# Fitting a minibinder to a J domain-containing protein

A methionine sits midway along one helix of the target, a J domain-containing protein from Planctomycetota, with greasy neighbours on one side and charged ones on the other. An 89-residue minibinder is modelled against this site. All structures and binding outcomes here are computed, and none has been tested at the bench.

Target sequence: MPDPFELLGLPRSWRVTVEEIRAAQRRCSIVSHPDRHTDLASRANALDESSRINAAASELLDPLSRGNAILQALAPTPRPAEPKQSQEFLMRMMELREAVDGAGQDPQARRAIAEQVAAELRAIELETDEAMGALLSRPQVDTWRAAFDACHRLRAMRRAQDECQP

Starting binder sequence: MEKRRKALRRIKRYLEFLLEYIESMDDEGRRDVLKFLRRKLKELLKKFEEGEPDPEEIKRILKEMLKEAEKNEGLSSIQFIIKVIIDLI

Predicted starting complex, target first:
Amino acid sequence: MPDPFELLGLPRSWRVTVEEIRAAQRRCSIVSHPDRHTDLASRANALDESSRINAAASELLDPLSRGNAILQALAPTPRPAEPKQSQEFLMRMMELREAVDGAGQDPQARRAIAEQVAAELRAIELETDEAMGALLSRPQVDTWRAAFDACHRLRAMRRAQDECQP
Amino acid sequence: MEKRRKALRRIKRYLEFLLEYIESMDDEGRRDVLKFLRRKLKELLKKFEEGEPDPEEIKRILKEMLKEAEKNEGLSSIQFIIKVIIDLI
Repeated sequence: MPDPFELLGLPRSWRVTVEEIRAAQRRCSIVSHPDRHTDLASRANALDESSRINAAASELLDPLSRGNAILQALAPTPRPAEPKQSQEFLMRMMELREAVDGAGQDPQARRAIAEQVAAELRAIELETDEAMGALLSRPQVDTWRAAFDACHRLRAMRRAQDECQP
Repeated sequence: MEKRRKALRRIKRYLEFLLEYIESMDDEGRRDVLKFLRRKLKELLKKFEEGEPDPEEIKRILKEMLKEAEKNEGLSSIQFIIKVIIDLI
């Protein structure tokens, strides 16, 4: 069962670019395009492969599902339990939801919150990039846990960003 | 009156955060306790849809959840969040 990196022939990396993903998608789609086949069984297989190629590209275009693909590929046995988040991060996430509610429809208040969330999201993305690099260089339980924890923070902050939008 | 509605909205939002946190976990070894916690949280959130829930009932259920969470190693973040919510009440 190949992961989306293997399906697209891309190196397993969190840093793959939109351009690289799209290029890999095009290369794989040309080979599997149904129009390149003449019999019904061959065309049905090509349609299935084309669908899987498109799904893999969509998965890698999203940084969160991209990270999840790496985590799944390198998961230790047994898998670590709960993500380890600081009490400060947990309080911050709860306080952000309260701040969004308190801002209501005030555009100045919502803009201020959105700017803070965007800055925090950029910081978490940097942490995630470092953690994924460490995991891929040295795939061990401690590096996997760090990447897992970072992706969990990334997901939580992206949800907060979504809540700031109208 | 308005203070009570504000407090209930805070409690609801924190319960929602806790549910999201639990649903992001994938832990075979704690499947039963996580299933119990998810069920209780969904019951609590449903009470907010049905009207103004009794804060003492919310606190009682949260304390039950905390007890179950404390029986399991590795649920420290969940325990912390539950305690924060209890303190709001």

That methionine is target M94, which forms a hydrophobic patch with L90, M91 and M93. The binder approaches with its first and fourth helices. Each round makes swaps in the template, the best binder so far, and compares the variant with it.

## Round 1

Problem: In which direction does binding move with R10->N + M25->I + G74->K?

Solution: Sharply downward, in the prediction, and no reliable complex emerges. Binder R10 forms a salt bridge with target E98, which a short, neutral asparagine cannot reproduce. Binder M25 rests against target E82, and G74 grazes it. The lost charge pair may matter, but three simultaneous swaps leave the cause open.

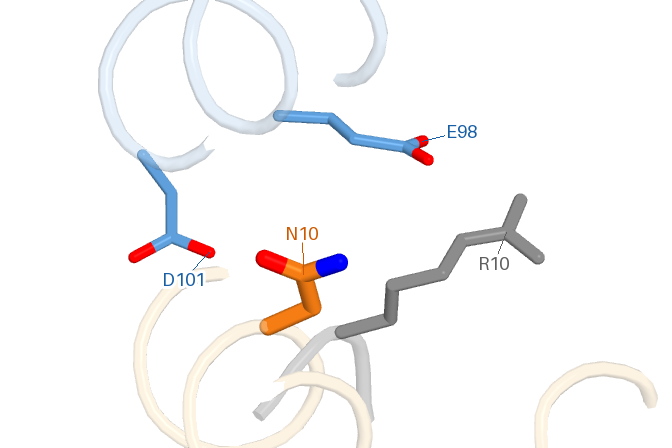
R10->N near target E98 and D101, with the old side chain gray, the new one orange and target residues blue. In every panel, a dashed line is a polar contact in that particular model; the text counts only contacts that most of the models share.

## Round 2

Problem: Would F80->Y + I81->F tighten or loosen the grip on the target?

Solution: Loosen it greatly, by prediction, leaving no trustworthy pose. On the binder's fourth helix, F80 lies against target Q87, L90 and M91, and I81 against L90 and M94. Adding a hydroxyl and a second ring may disturb that greasy fit.

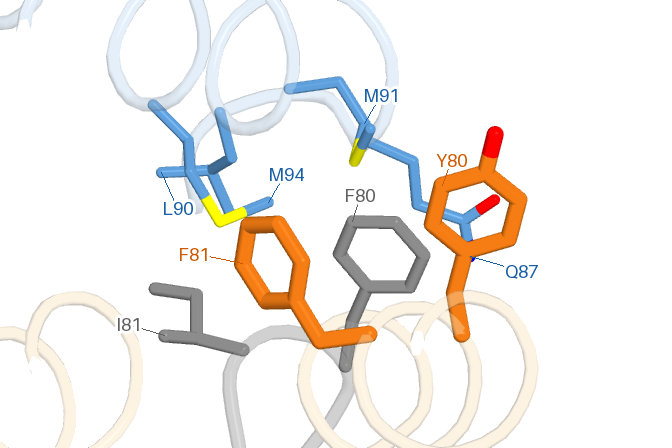
F80->Y + I81->F beside target Q87, L90, M91 and M94.

## Round 3

Problem: Would you expect Y14->M + F17->E to destabilise the complex?

Solution: Yes, severe destabilisation is predicted, with no dependable placement. On the binder's first helix, Y14 covers target M94 and hydrogen-bonds to E98, while F17 meets L90, M93, M94 and R97. Both rings go, and burying a glutamate against the patch is probably costly.

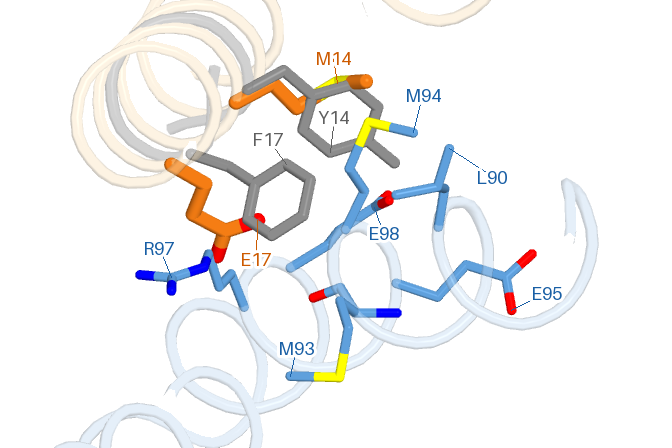
Y14->M + F17->E, overlaid on the template's pose, near target L90, M93, M94 and E98.

## Round 4

Problem: Which way does L75->N + F80->S shift binding?

Solution: Predicted binding deteriorates steeply, and the model finds no convincing arrangement. Binder L75 bonds to target E82 through its backbone, which asparagine could also do. The likelier trouble is serine, too small to cover target L90 and M91 as F80 does.

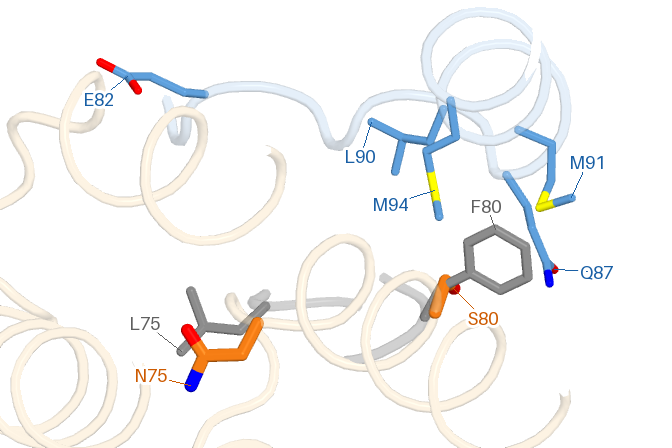
L75->N + F80->S with target E82, Q87, L90 and M91.

## Round 5

Problem: Does I78->N + F80->H make the hold firmer or looser?

Solution: Much looser in the model, which cannot place the binder with confidence. Histidine keeps a ring at binder position 80 but is more polar, so may suit the patch poorly. Binder I78 only brushes target E82, though losing it could affect the binder's own fold.

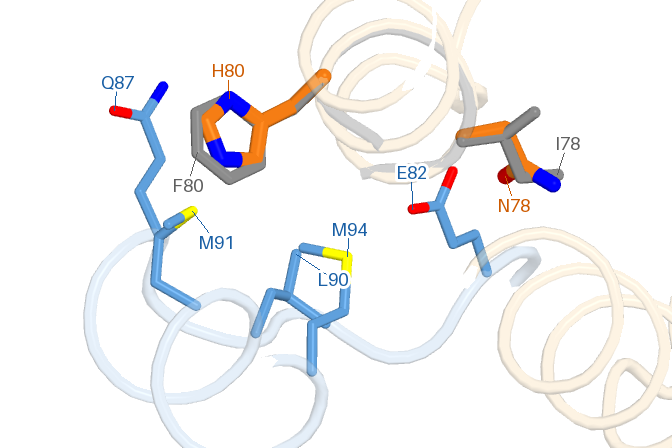
F80->H + I78->N, overlaid on the template's pose, near target E82, L90 and M91.

## Round 6

Problem: Is R10->Q + Y14->W + F17->Y likely to unsettle the complex?

Solution: Yes, the computed complex is far less stable and has no reliable geometry. Glutamine removes the charge facing target E98, and both rings over target M94 grow. Keeping those positions aromatic is not enough in this combination.

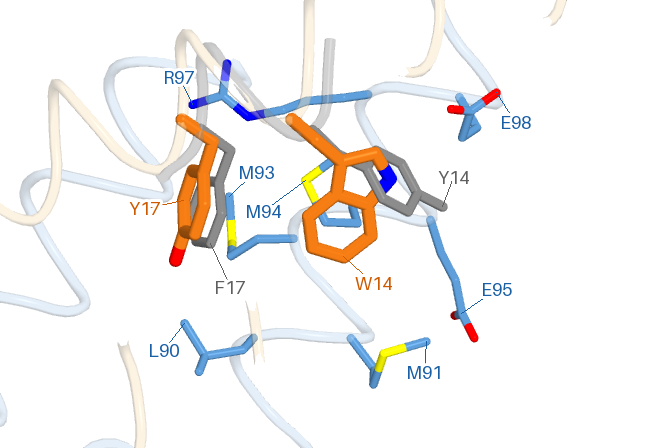
Y14->W + F17->Y beside target L90, M93, M94 and E98.

## Round 7

Problem: Does binding rise or fall with R10->S + R13->A + F17->H?

Solution: It is predicted to fall a long way, with no credible pose. Binder R13 pairs with target D101 and E163 but also lies close to the like-charged R97. Its removal coincides with losing the bridge to target E98 and putting a polar ring on the patch, so its own effect is hidden.

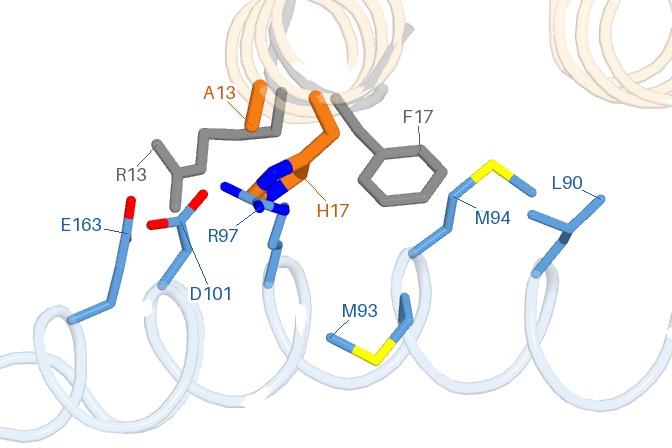
R13->A + F17->H, overlaid on the template's pose, near target M94, R97, D101 and E163.

## Round 8

Problem: Would R10->M + Y14->M + S76->N tighten or loosen the grip?

Solution: The predicted grip loosens drastically, and the binder's position becomes uncertain. The methionines replace a salt bridge and a hydrogen bond to target E98 with greasy side chains, plausibly leaving that acid unpartnered. Binder S76 reaches target E82 through its backbone, so that swap is harder to interpret.

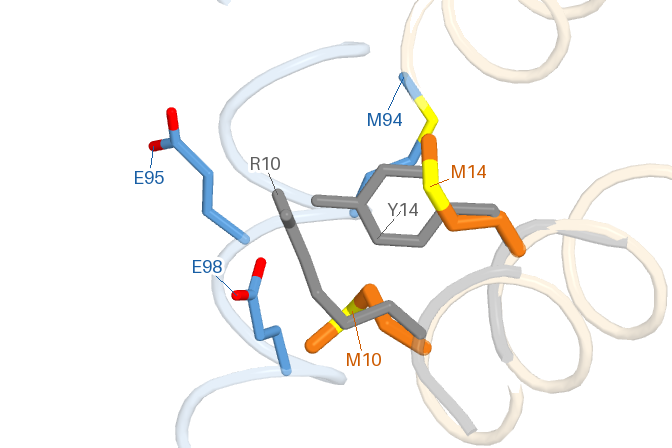
R10->M + Y14->M, overlaid on the template's pose, near target M94, E95 and E98.

## Round 9

Problem: Would you expect F17->N + F80->Y to destabilise the complex?

Solution: Yes, a large loss of stability is computed, without a settled pose. Both binder phenylalanines press on target L90. A small amide at 17 and an added hydroxyl at 80 probably make a poorer cover for the hydrophobic patch.

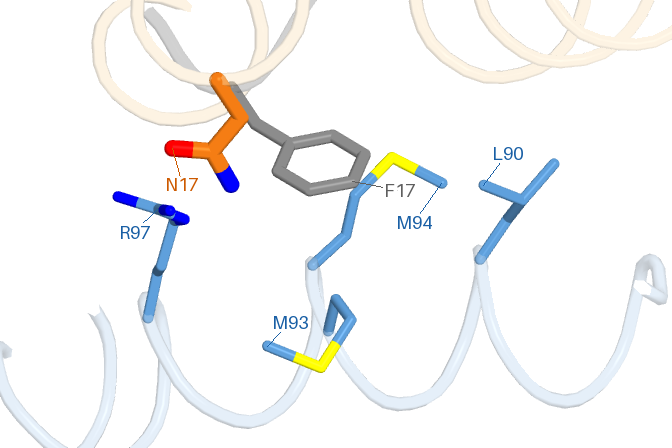
F17->N, overlaid on the template's pose, near target L90, M93, M94 and R97.

## Round 10

Problem: In which direction does Y21->M + D26->E move binding?

Solution: Downward, the model predicts. Binder Y21 hydrogen-bonds to target E82 and the P83 backbone and leans on L90, whereas M21 merely skims Q85 and L90. Binder E26 loses the salt bridge that D26 makes with target R79. Binder M25 and V84 also lose contact with target E82 and M94, respectively. Giving up polar bonds without replacements may explain the decline.

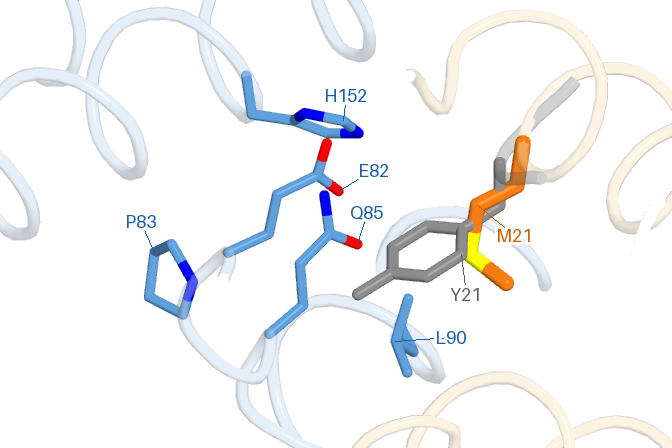
Y21->M with target E82, P83, Q85 and L90.

## Round 11

Problem: Does S24->G + G74->N + F80->D strengthen or weaken the hold?

Solution: It is expected to weaken greatly, and no dependable complex appears. Binder S24 and G74 hardly reach the target, although glycine may loosen the first helix. The stronger suspect is aspartate, which puts a charge where a ring meets target L90 and M91.

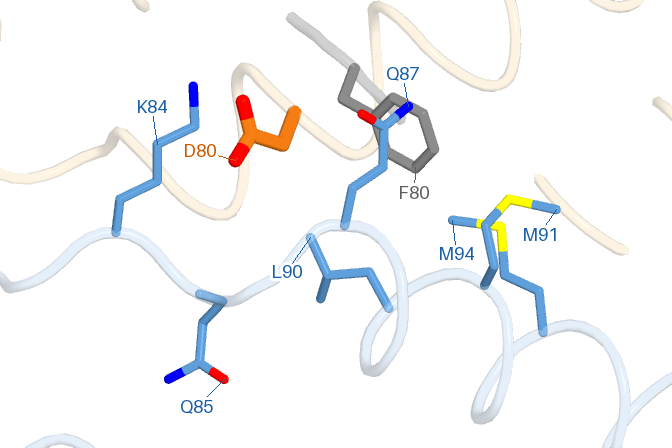
F80->D beside target Q87, L90, M91 and M94.

## Round 12

Problem: Is R13->T + E20->I + F80->M likely to destabilise the complex?

Solution: Probably yes, though this prediction is tentative, and the pose shifts. Binder T13 hydrogen-bonds to target D101 in place of R13's two salt bridges. I20 still touches target R159 but loses E20's bridges to R97 and R159, while M80 no longer reaches target M91. Binder E16 picks up target R97, but also nears the like-charged D101, and D26 loses target R79. The losses appear to outweigh the gains.

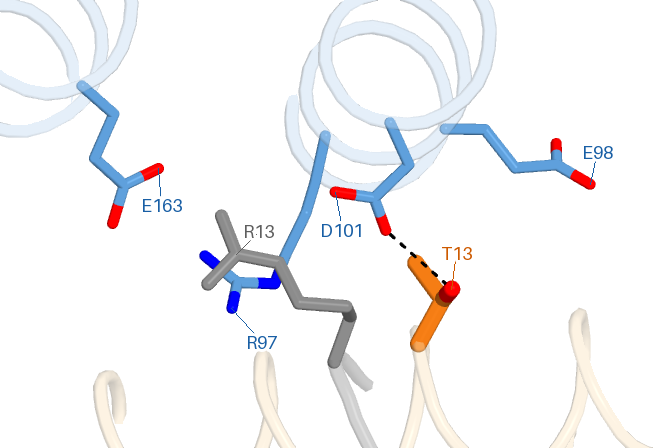
R13->T with target R97, E98, D101 and E163.

## Round 13

Problem: Which way does binding go with R13->A + Y21->E + V33->I?

Solution: Upward: predicted binding improves, and this variant becomes the template. Binder E21 trades tyrosine's contacts for a hydrogen bond to target H152 and a salt bridge with R159, new partners that M21 does not find in round 10. Binder A13 gives up two salt bridges but rests on target R97 without charge repulsion. Position 33 has no steady target contact before or after. Elsewhere, binder S77 gains target Q85, while F17 loses R97, M25 loses E82 and D26 loses R79. Better charge matching is a plausible explanation, but no swap is tested alone.

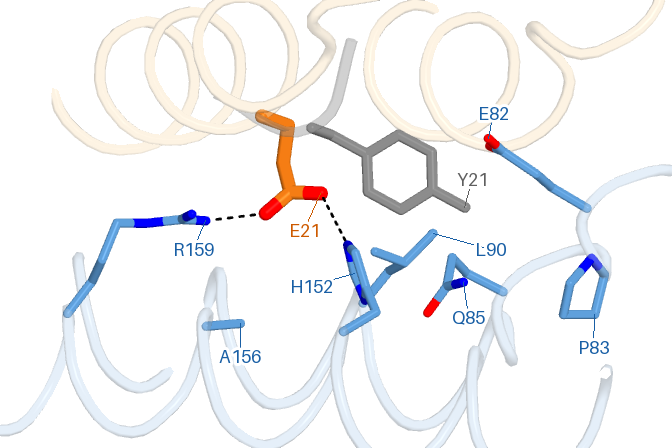
Y21->E with target E82, L90, H152 and R159.

## Round 14

Problem: Would E16->K + F80->W tighten or loosen the grip?

Solution: Tighten it, according to the model, and both swaps join the template. Binder E16 only grazes target R97, whereas K16 lies along R97 and bridges to D101, restoring a positive partner for that acid. Binder W80 keeps target Q87, L90 and M91 and extends to M94, so its broad ring may cover the patch more fully. Binder R30 gains a bridge to target E82 and A13 reaches E98, while Y14 loses its bond to E98 and V84 leaves M94. The credit belongs to the pair.

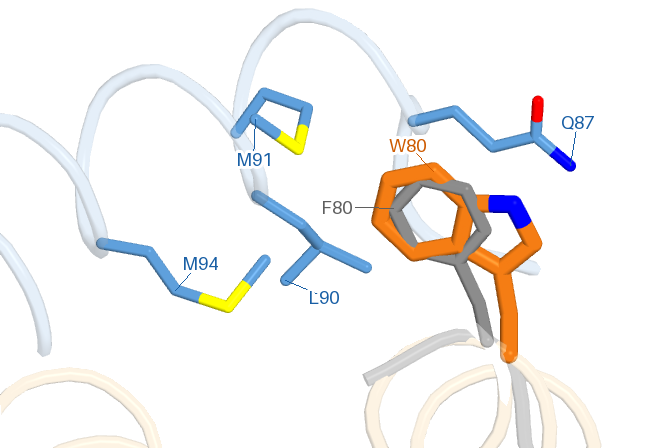
F80->W beside target Q87, L90, M91 and M94.

## Round 15

Problem: Would you expect Y14->E + R30->K + I81->V to destabilise the complex?

Solution: Yes, heavily so in the prediction, which yields no reliable pose. Glutamate replaces a ring on target M94 and brings negative charge near target E98. Valine shortens the side chain meeting target L90 and M94. Binder K30 keeps the charge facing target E82, making it a less obvious cause.

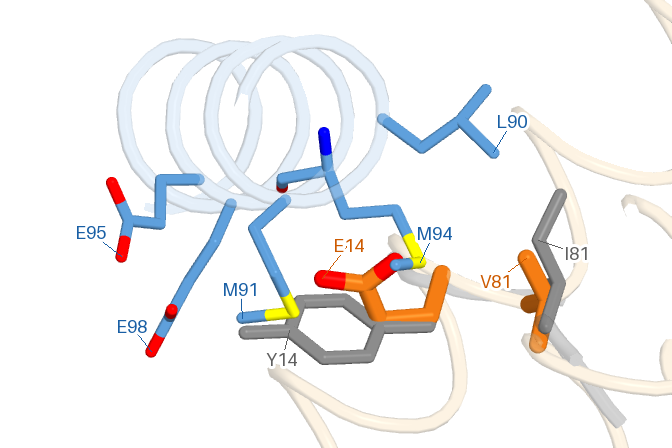
Y14->E + I81->V, overlaid on the template's pose, near target L90, M94 and E98.

## Round 16

Problem: Does binding rise or fall with Y14->R + F17->L + I81->S?

Solution: Computed binding falls sharply, with no trustworthy placement. All three original binder residues touch target M94. A charged arginine, a smaller leucine and a polar serine together probably dismantle much of its hydrophobic cover.

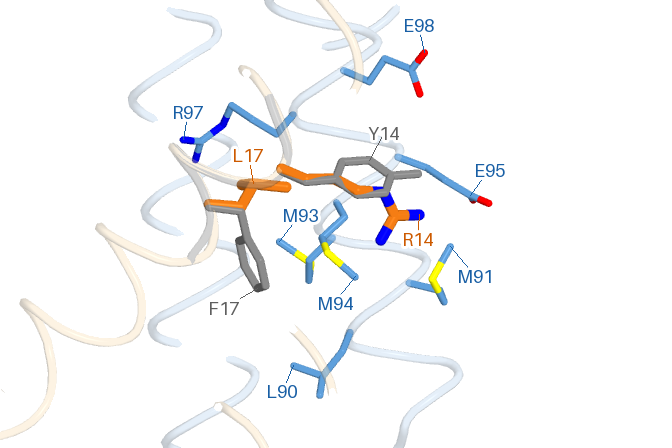
Y14->R + F17->L, overlaid on the template's pose, near target L90, M93, M94 and E98.

## What the target wants

The best design comes from round 14 and carries R13->A + E16->K + Y21->E + V33->I + F80->W. It is predicted to bind far better than the start, with a confidently modelled interface.

Final binder sequence: MEKRRKALRRIKAYLKFLLEEIESMDDEGRRDILKFLRRKLKELLKKFEEGEPDPEEIKRILKEMLKEAEKNEGLSSIQWIIKVIIDLI

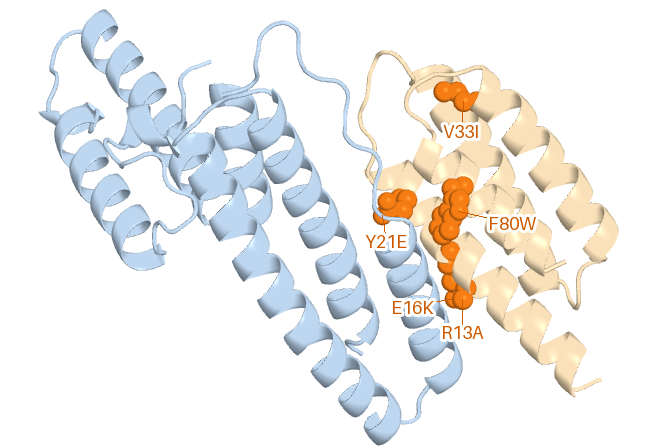
The whole final complex, with the target pale blue, the binder pale orange and side chains that differ from the start as orange spheres.

The predictions favor a hydrophobic centre in which binder Y14, F17, W80 and I81 enclose target M94 and together cover L90, M91 and M93. That means aromatic rings at 14 and 17, a broad ring at 80 and a branched hydrocarbon at 81.

Around this centre they favor matched charges. Binder R10, K16 and R30 face target E98, D101 and E82, respectively. Binder E20 pairs with target R97 and R159, E21 meets H152 and R159, and a small, neutral A13 fits beside R97.

They disfavor small, polar or charged replacements in the centre, and dropping edge bonds without new partners. Extra bulk is no general remedy, since the variants enlarging binder positions 14, 17 or 81 also score poorly. Because every round combines swaps, these preferences remain inferences about individual positions.